# Fitting a nanobody to the helices and loops of ribonuclease VapC22

This site on ribonuclease VapC22 mixes two kinds of chemistry. Its helices present leucine and isoleucine side chains among polar neighbours, while a nearby loop offers backbone hydrogen-bonding groups. A binder has to cover the nonpolar surface without leaving buried polar groups unpaired. All structures and outcomes here are model predictions, untested by experiment.

Target sequence: MQNINNGLVLDTHVLLWSLLQPEELSEQIKHKINLAQENSQLFLSSISLWEIAILNFKKRINIYKPIKDFLNSITNINGLSIKDISPEIAAESISLMDDFHGAPADRIIVATVKCLGATLLTRDQKILNWAKLGHIKSISI

Starting nanobody: QLQLVESGGGLVQAGGSMRLSCAASRNITFYEMGWHRQAPGKQRELVAKIMGIFKSYADSVKGRFTISRDNTKNTVYLQMNSLKVEDTAVYYCAADDIESTDEYWGQGTQVTVSS

The predicted pose of the binder on its target:
């Protein structure tokens, strides 16, 4: 069992797979997520809520109930903490610009991970490659 | 139209165990599945729910009850251990479509815990 001292942050797609397509996740990854949830060490950036709304607006996902109700169900998941964009996180997100190749929302998520000292769960190869340079801890899913 | 049928209820002594099953008529992958209960003279209360991989429990059953699902069998389970007389109730299976407002309920199964 790996030691996740400061918790796990889910990127937006990992959260969506956890909710809607759990078959995209290995049993090992599901176990890590559930263990973090049980210990109240599972986190989601509030920017991910906005990303989900945009994905639904662009028809990249199909949420047929009012999107606010879907987002509220996410914020009510026991053991999942929503991290708002603090001044520290906002400032950290712009200091990544020299080598970071992600979209604006990815900057906020990565800055959240860095400020928490947490581990990021992602499949985004560009983020994983950047993290391997020592910037943050990450786990490929 | 999703149909839910509970089974596994009955009489059990305090301290005992029982497993409830809820068979669904269709694939349940995209549903939040839950167990609720209603004791005589009380309002129906949530016992446990599972949405995707995320499980949650009422405080009164934490550590004693476990919700699980088998999507290949379209079935949700409630494992109830260390049963107390206070757990006596009709237990209902519920399904909420994650992607729409559709909500479905089973007919309920009686669980009676005797001292």
């Amino acid at each position: 069992m790996q030691n996740i001292n400061n918790g796990l942050v889910l990127d937006t797609h990992v959260l969506l797979w956890s909710l809607l397509q759990p078959e995209e996740l290995s049993e090992q990854i599901k176990h890590k997520i559930n263990l973090a949830q049980e210990n109240s060490q599972l986190f989601l950036s509030s920017i991910s809520l906005w990303e989900i709304a945009i994905l639904n607006f662009k028809k990249r996902i199909n949420i047929y109930k009012p999107i606010k109700d879907f987002l509220n169900s996410i914020t009510n998941i026991n053991g999942l903490s929503i991290k708002d964009i603090s001044p520290e996180i906002a400032a950290e997100s712009i200091s990544l610009m020299d080598d970071f190749h992600g979209a604006p929302a990815d900057r906020i998520i990565v800055a959240t991970v860095k400020c928490l000292g947490a581990t990021l769960l992602t499949r985004d190869q560009k983020i994983l490659n950047w993290a391997k340079l020592g910037h943050i801890k990450s786990i490929s899913i | 139209q999703l149909q839910l049928v509970e089974s596994g209820g009955g009489l059990v002594q305090a301290g005992g165990s029982m497993r409830l099953s809820c068979a669904a008529s269709r694939n349940i992958t995209f549903y939040e599945m839950g167990w609720h209960r209603q004791a005589p003279g009380k309002q129906r209360e949530l016992v446990a729910k599972i949405m995707g991989i995320f499980k949650s429990y009422a405080d009164s059953v934490k550590g004693r009850f476990t919700i699980s699902r088998d999507n290949t069998k379209n079935t949700v389970y409630l494992q109830m251990n260390s049963l107390k007389v206070e757990d006596t109730a009709v237990y209902y299976c519920a399904a909420d479509d994650i992607e729409s407002t559709d909500e479905y309920w089973g007919q309920g199964t009686q669980v009676t815990v005797s001292s």

Numbering runs sequentially along each chain and follows no antibody scheme. Each step makes one mutation in the current lead, the best design so far, and is judged against it.

## CDR2 against the helices

With Phe54Thr in CDR2, predicted affinity falls sharply. The binder's Phe54 sits in a mostly hydrophobic pocket formed by target Leu15, Ser18, Leu19, Ile33, Gln37, Leu42 and Ile77. With threonine, the nanobody cannot be placed reliably, probably because so short a side chain leaves the pocket unfilled. Phenylalanine stays.

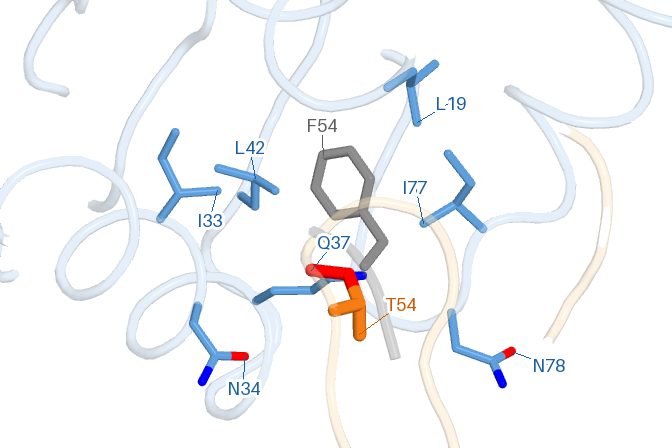
Phe54Thr, with the old side chain in gray, the new one in orange, and target residues including Leu19, Ile33, Leu42 and Ile77 in blue. Each close-up shows one of several predicted models, with close polar atoms joined by dashes; the description keeps to bonds found in a majority of the models.

## CDR3 and the target loop

Glu99Val in CDR3 is predicted to improve binding greatly. Glutamate makes only a main-chain hydrogen bond with target Lys65. Valine keeps it, adds another to the backbone of target Tyr64 and rests against Ile63, while the binder's Ser100 gains a backbone hydrogen bond to Lys65. Valine is nonpolar and favors an extended backbone, which may help the two loops pair. This variant becomes the current lead.

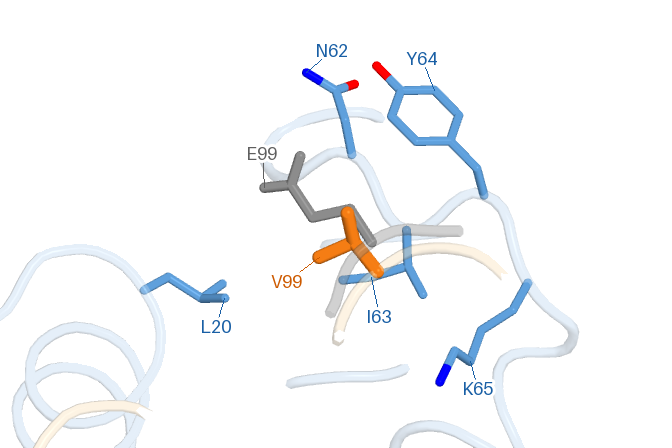
Glu99Val beside target Leu20, Asn62, Ile63, Tyr64 and Lys65.

Next door, Ile98Tyr makes the modelled interface deteriorate severely. Isoleucine touches target Leu20 and hydrogen-bonds through its backbone to Lys65, whereas tyrosine lies against Ser73. The binder's Val99 loses its hold on target Ile63, Tyr64 and Lys65, and new contacts from Thr29 and Phe30 in CDR1 do not compensate. The bulky ring seems to push CDR3 out of register, so Ile98 remains.

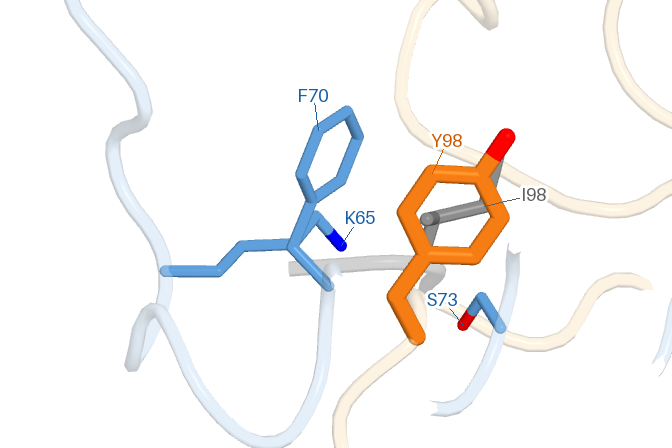
Ile98Tyr near target Lys65, Phe70 and Ser73, with the old binder laid onto the new pose.

Thr101Tyr, further along CDR3, is predicted to be very harmful. Threonine only grazes target Lys65, and tyrosine finds no stable partner. The losses appear nearby, where the binder's Ile98 gives up its hydrogen bond to Lys65 and Val99 leaves target Ile63. A residue with little direct contact may still shape its loop. The mutation is dropped.

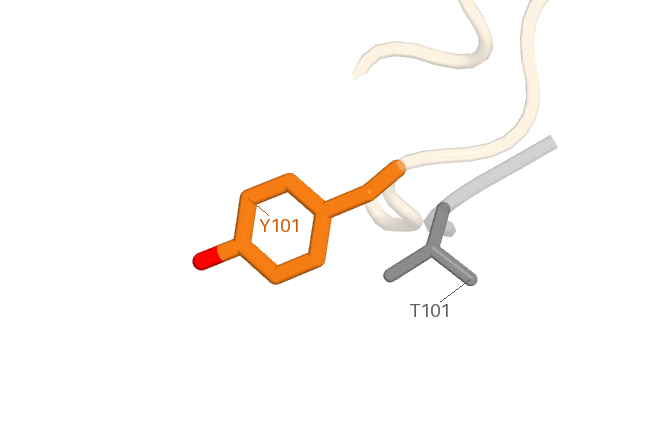
Thr101Tyr, with the old binder laid onto the new pose and no target residue close enough to draw.

## The tip of CDR2

Predicted affinity falls when the step is Ile53Thr. The binder's isoleucine lies against target Ser18, Lys30 and Ile33, and its backbone hydrogen-bonds to Ser18 and Asn34. Threonine preserves these contacts and adds a hydrogen bond to the Ser18 backbone, while the binder's Val99 shifts from target Ile63 to Tyr64. The added bond plausibly fails to repay the cost of burying a hydroxyl and losing nonpolar surface. Isoleucine is kept.

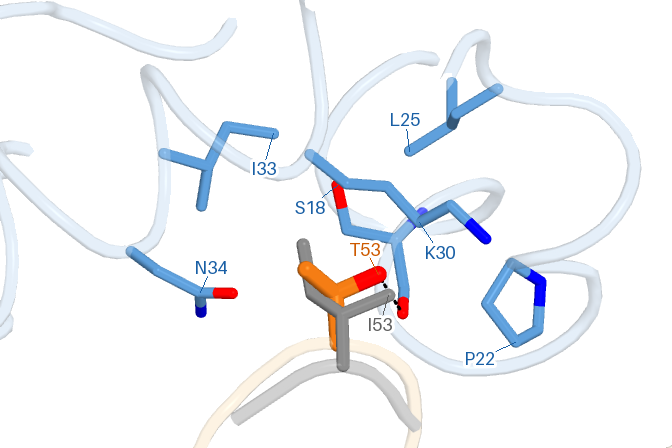
Ile53Thr among target Ser18, Pro22, Lys30, Ile33 and Asn34.

Phe54Met is predicted to impair binding and is set aside. Methionine still reaches target Gln37, Leu42 and Ile77 and touches Ile33, but it loses the ring's contacts with Leu15, Ser18 and Leu19. A long, flexible hydrophobic chain appears to fill only part of the pocket.

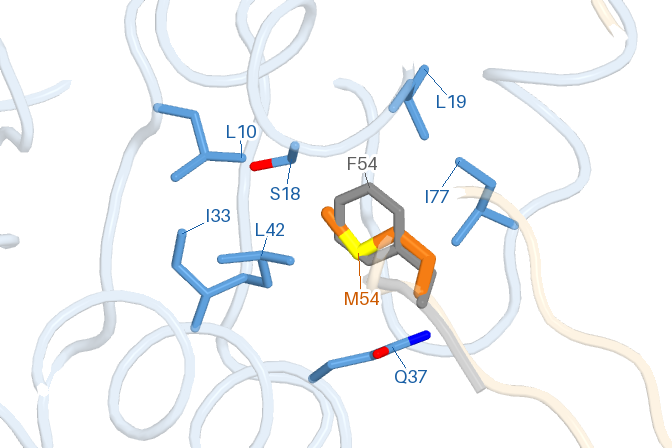
Phe54Met with target Ser18, Leu19, Ile33, Gln37, Leu42 and Ile77.

## Along CDR3 and CDR2

Ile98Leu in CDR3 leaves predicted affinity about level. Leucine keeps the backbone hydrogen bond to target Lys65, though the Leu20 contact disappears, as does the bond from the binder's Ser100 to Lys65. Neither seems essential here, and the current lead is unchanged.

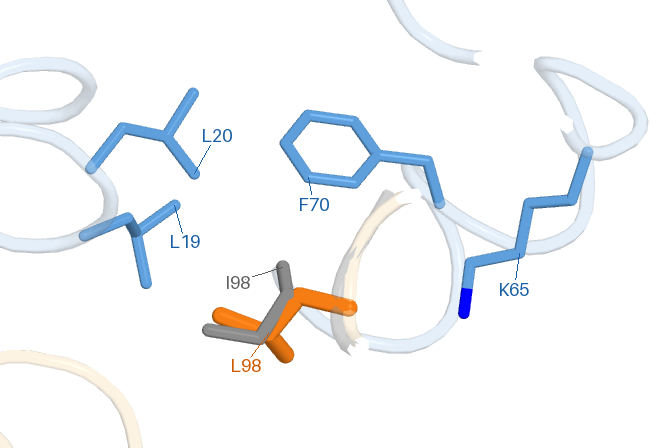
Ile98Leu near target Leu19, Leu20, Lys65 and Phe70.

In CDR2, Ser56Asn is predicted to be harmless but brings no gain. Both side chains rest against target Asn78, and the amide adds no hydrogen bond. Serine stays.

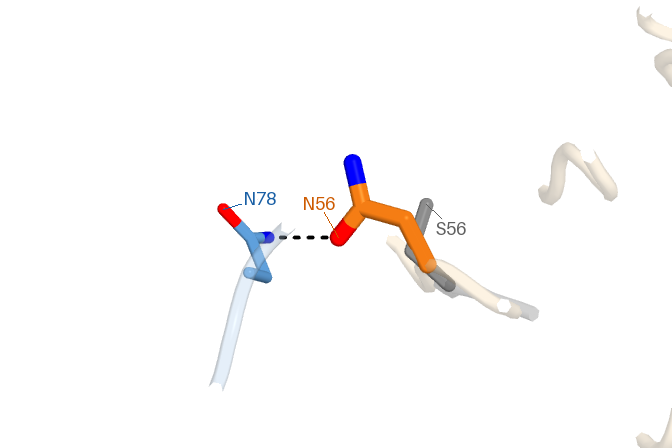
Ser56Asn beside target Asn78.

After Gly52Asn, also in CDR2, the modelled interface deteriorates markedly. Glycine makes only glancing contact with target Ser18 and Leu19. Asparagine hydrogen-bonds to the Leu19 backbone and touches Pro22, but the main-chain bond between the binder's Ile53 and target Ser18 breaks. The binder's Met51 also leaves target Ser73, and Ser100 loses its bond to Lys65. Glycine, which is retained, probably lets CDR2 sit close to the helix.

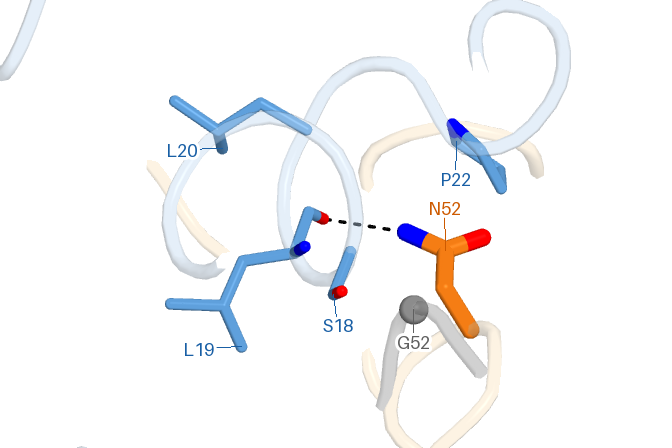
Gly52Asn with target Ser18, Leu19, Leu20 and Pro22.

Val99Ala shortens a CDR3 side chain, and predicted affinity falls. Alanine touches target Asp69 in place of Ile63, and the backbone pairing with Tyr64 and Lys65 is gone. The binder's Ile98 and Ser100 also lose their bonds to Lys65, while its Phe30 picks up target Tyr64 and Phe70. The pose appears to shift, suggesting that valine's branched shape contributes something beyond removing glutamate's charge. Valine is carried forward.

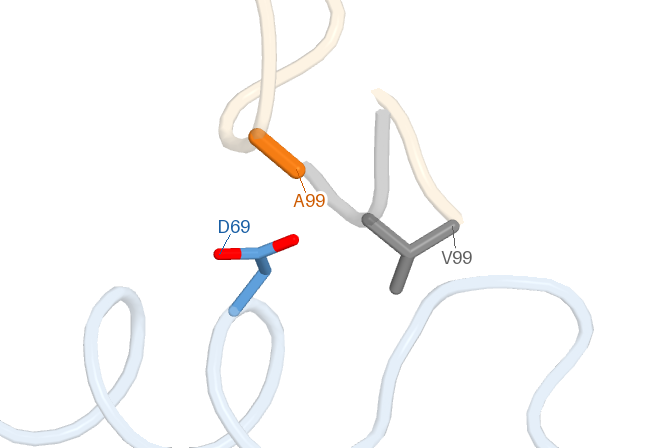
Val99Ala near target Asp69, with the old binder laid onto the new pose.

Back in CDR2, Phe54Val is predicted to impair binding severely. The ring's contacts, from target Leu15 across to Ile77, give way to a complex with no dependable arrangement. Valine is nonpolar yet fares like threonine, so hydrophobicity without reach seems insufficient. The current lead keeps Phe54.

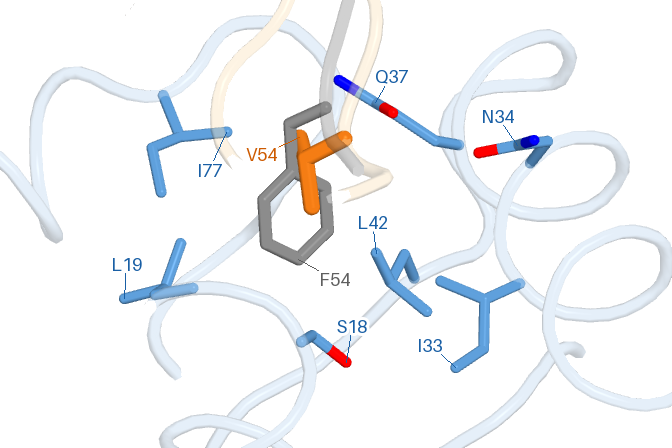
Phe54Val among target Ser18, Leu19, Ile33, Gln37, Leu42 and Ile77.

Ile98Met in CDR3 is predicted to be neutral and is not adopted. Like leucine, methionine keeps the backbone bond to target Lys65 while the Leu20 contact and the bond from the binder's Ser100 lapse. The position appears to accept various nonaromatic hydrophobic chains of similar size.

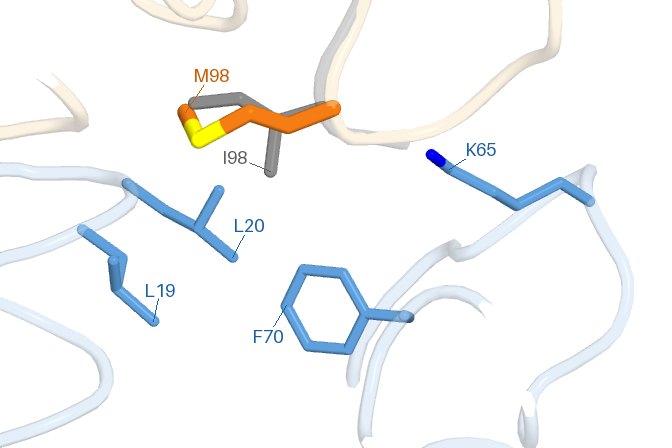
Ile98Met near target Leu19, Leu20, Lys65 and Phe70.

## CDR1 beside target Leu20

With Phe30Leu, the modelled interface improves. Both side chains touch target Leu20, and the new contact lies elsewhere, between the binder's Val99 and target Tyr64. The smaller residue may give CDR3 room to settle, although the contacts do not establish this. Leu30 joins Val99 in the current lead.

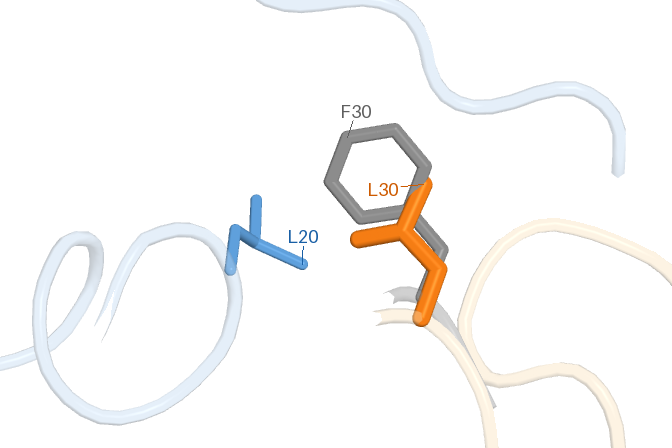
Phe30Leu beside target Leu20.

## The helical pocket and its rim

Phe54Tyr leaves predicted binding essentially unchanged. Tyrosine retains the contacts with target Ser18, Leu19, Ile33, Gln37 and Ile77, and gains a hydrogen bond to Ser18 while losing Leu15 and Leu42. The polar gain may offset the nonpolar loss, which fits a pocket that prefers an aromatic ring. Phenylalanine remains.

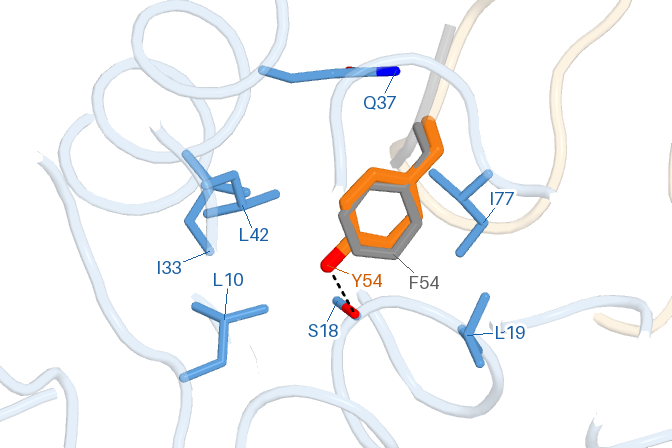
Phe54Tyr with target Ser18, Leu19, Ile33, Gln37, Leu42 and Ile77.

Ser56Tyr is predicted to be harmless, with no advantage. The ring contacts only target Asn78, as serine and asparagine do, suggesting a position with room to spare. The current lead keeps serine.

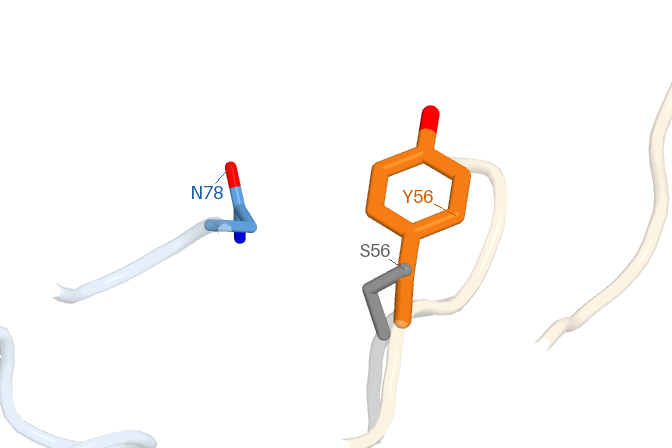
Ser56Tyr beside target Asn78.

Under Phe54Ile, predicted affinity falls steeply. Phenylalanine spans the pocket between target Leu15, Leu42 and Ile77, but the isoleucine variant has no trustworthy placement and is discarded. Like valine and threonine, isoleucine branches next to the backbone, which may crowd the entrance while leaving the interior empty. Unbranched methionine loses less.

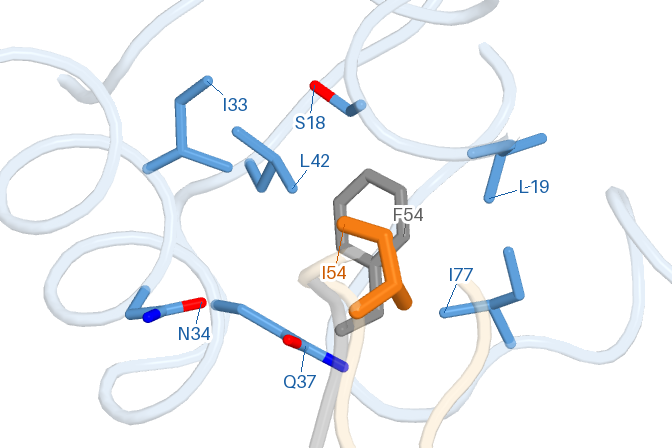
Phe54Ile among target Ser18, Leu19, Ile33, Gln37, Leu42 and Ile77.

## CDR3 around target Lys65

Ser100Gly is predicted to be helpful and enters the current lead. Serine and glycine both merely brush target Tyr64 and Lys65, so the contacts do not explain the gain. Glycine may allow a less strained turn beside the paired backbone.

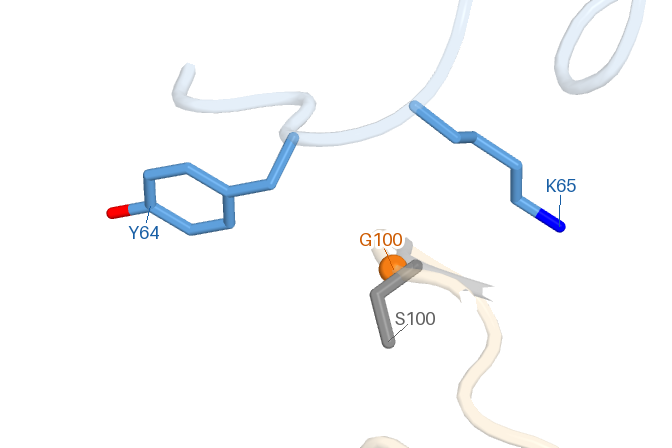
Ser100Gly near target Tyr64 and Lys65.

Ile98Leu, now made alongside Leu30 and Gly100, again leaves predicted affinity about the same. In this background isoleucine touches target Phe70 and bonds through its backbone to Lys65. Leucine keeps both interactions and adds target Leu19 and Leu20, showing that more contacts need not mean a better design. Isoleucine stays.

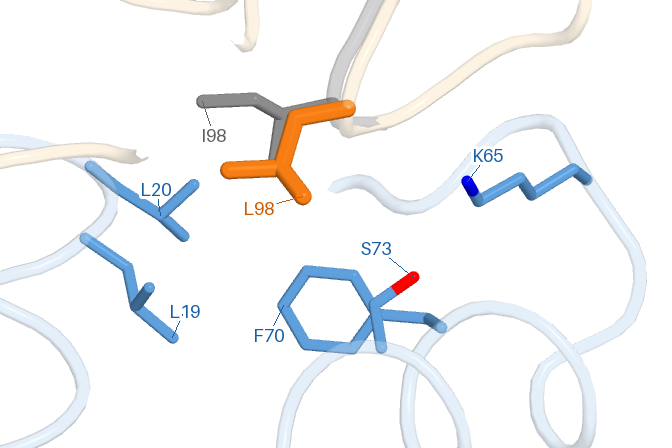
Ile98Leu with target Leu19, Leu20, Lys65, Phe70 and Ser73.

## The whole interface

The best design of the series carries Phe30Leu, Glu99Val and Ser100Gly. Its interface is modelled with confidence, and it is predicted to bind far better than the starting nanobody.

Final sequence: QLQLVESGGGLVQAGGSMRLSCAASRNITLYEMGWHRQAPGKQRELVAKIMGIFKSYADSVKGRFTISRDNTKNTVYLQMNSLKVEDTAVYYCAADDIVGTDEYWGQGTQVTVSS

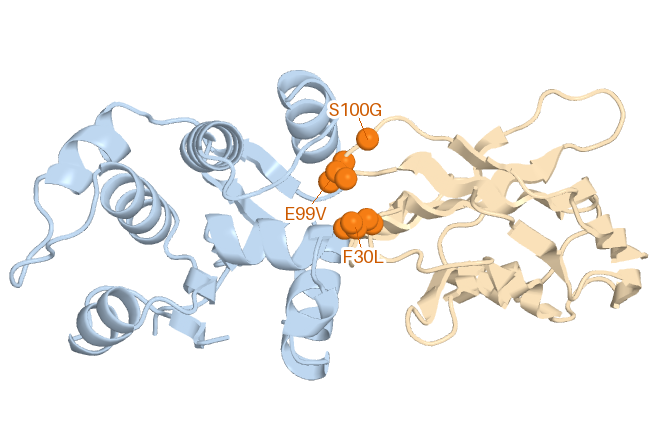
The final complex, with the target in pale blue, the binder in pale orange and the side chains that differ from the start as orange spheres.

The predictions favor a binder with two anchors. In CDR2, position 54 calls for an aromatic ring, phenylalanine or tyrosine, in the pocket around target Leu19, Gln37 and Ile77, supported by the binder's nonpolar Ile53 and compact Gly52. In CDR3, valine at 99 covers target Ile63 and Tyr64 while its backbone pairs with Tyr64 and Lys65. Around these anchors, the models prefer leucine to phenylalanine at 30 and glycine to serine at 100. They accept isoleucine, leucine or methionine at 98, and small or large side chains at 56.

The predictions disfavor beta-branched residues at 54 and, less strongly, methionine. They also count against threonine at 53, asparagine at 52, glutamate or alanine at 99, and tyrosine at 98 or 101. At this site, a filled pocket and intact backbone pairing appear to be worth more than an extra side-chain hydrogen bond.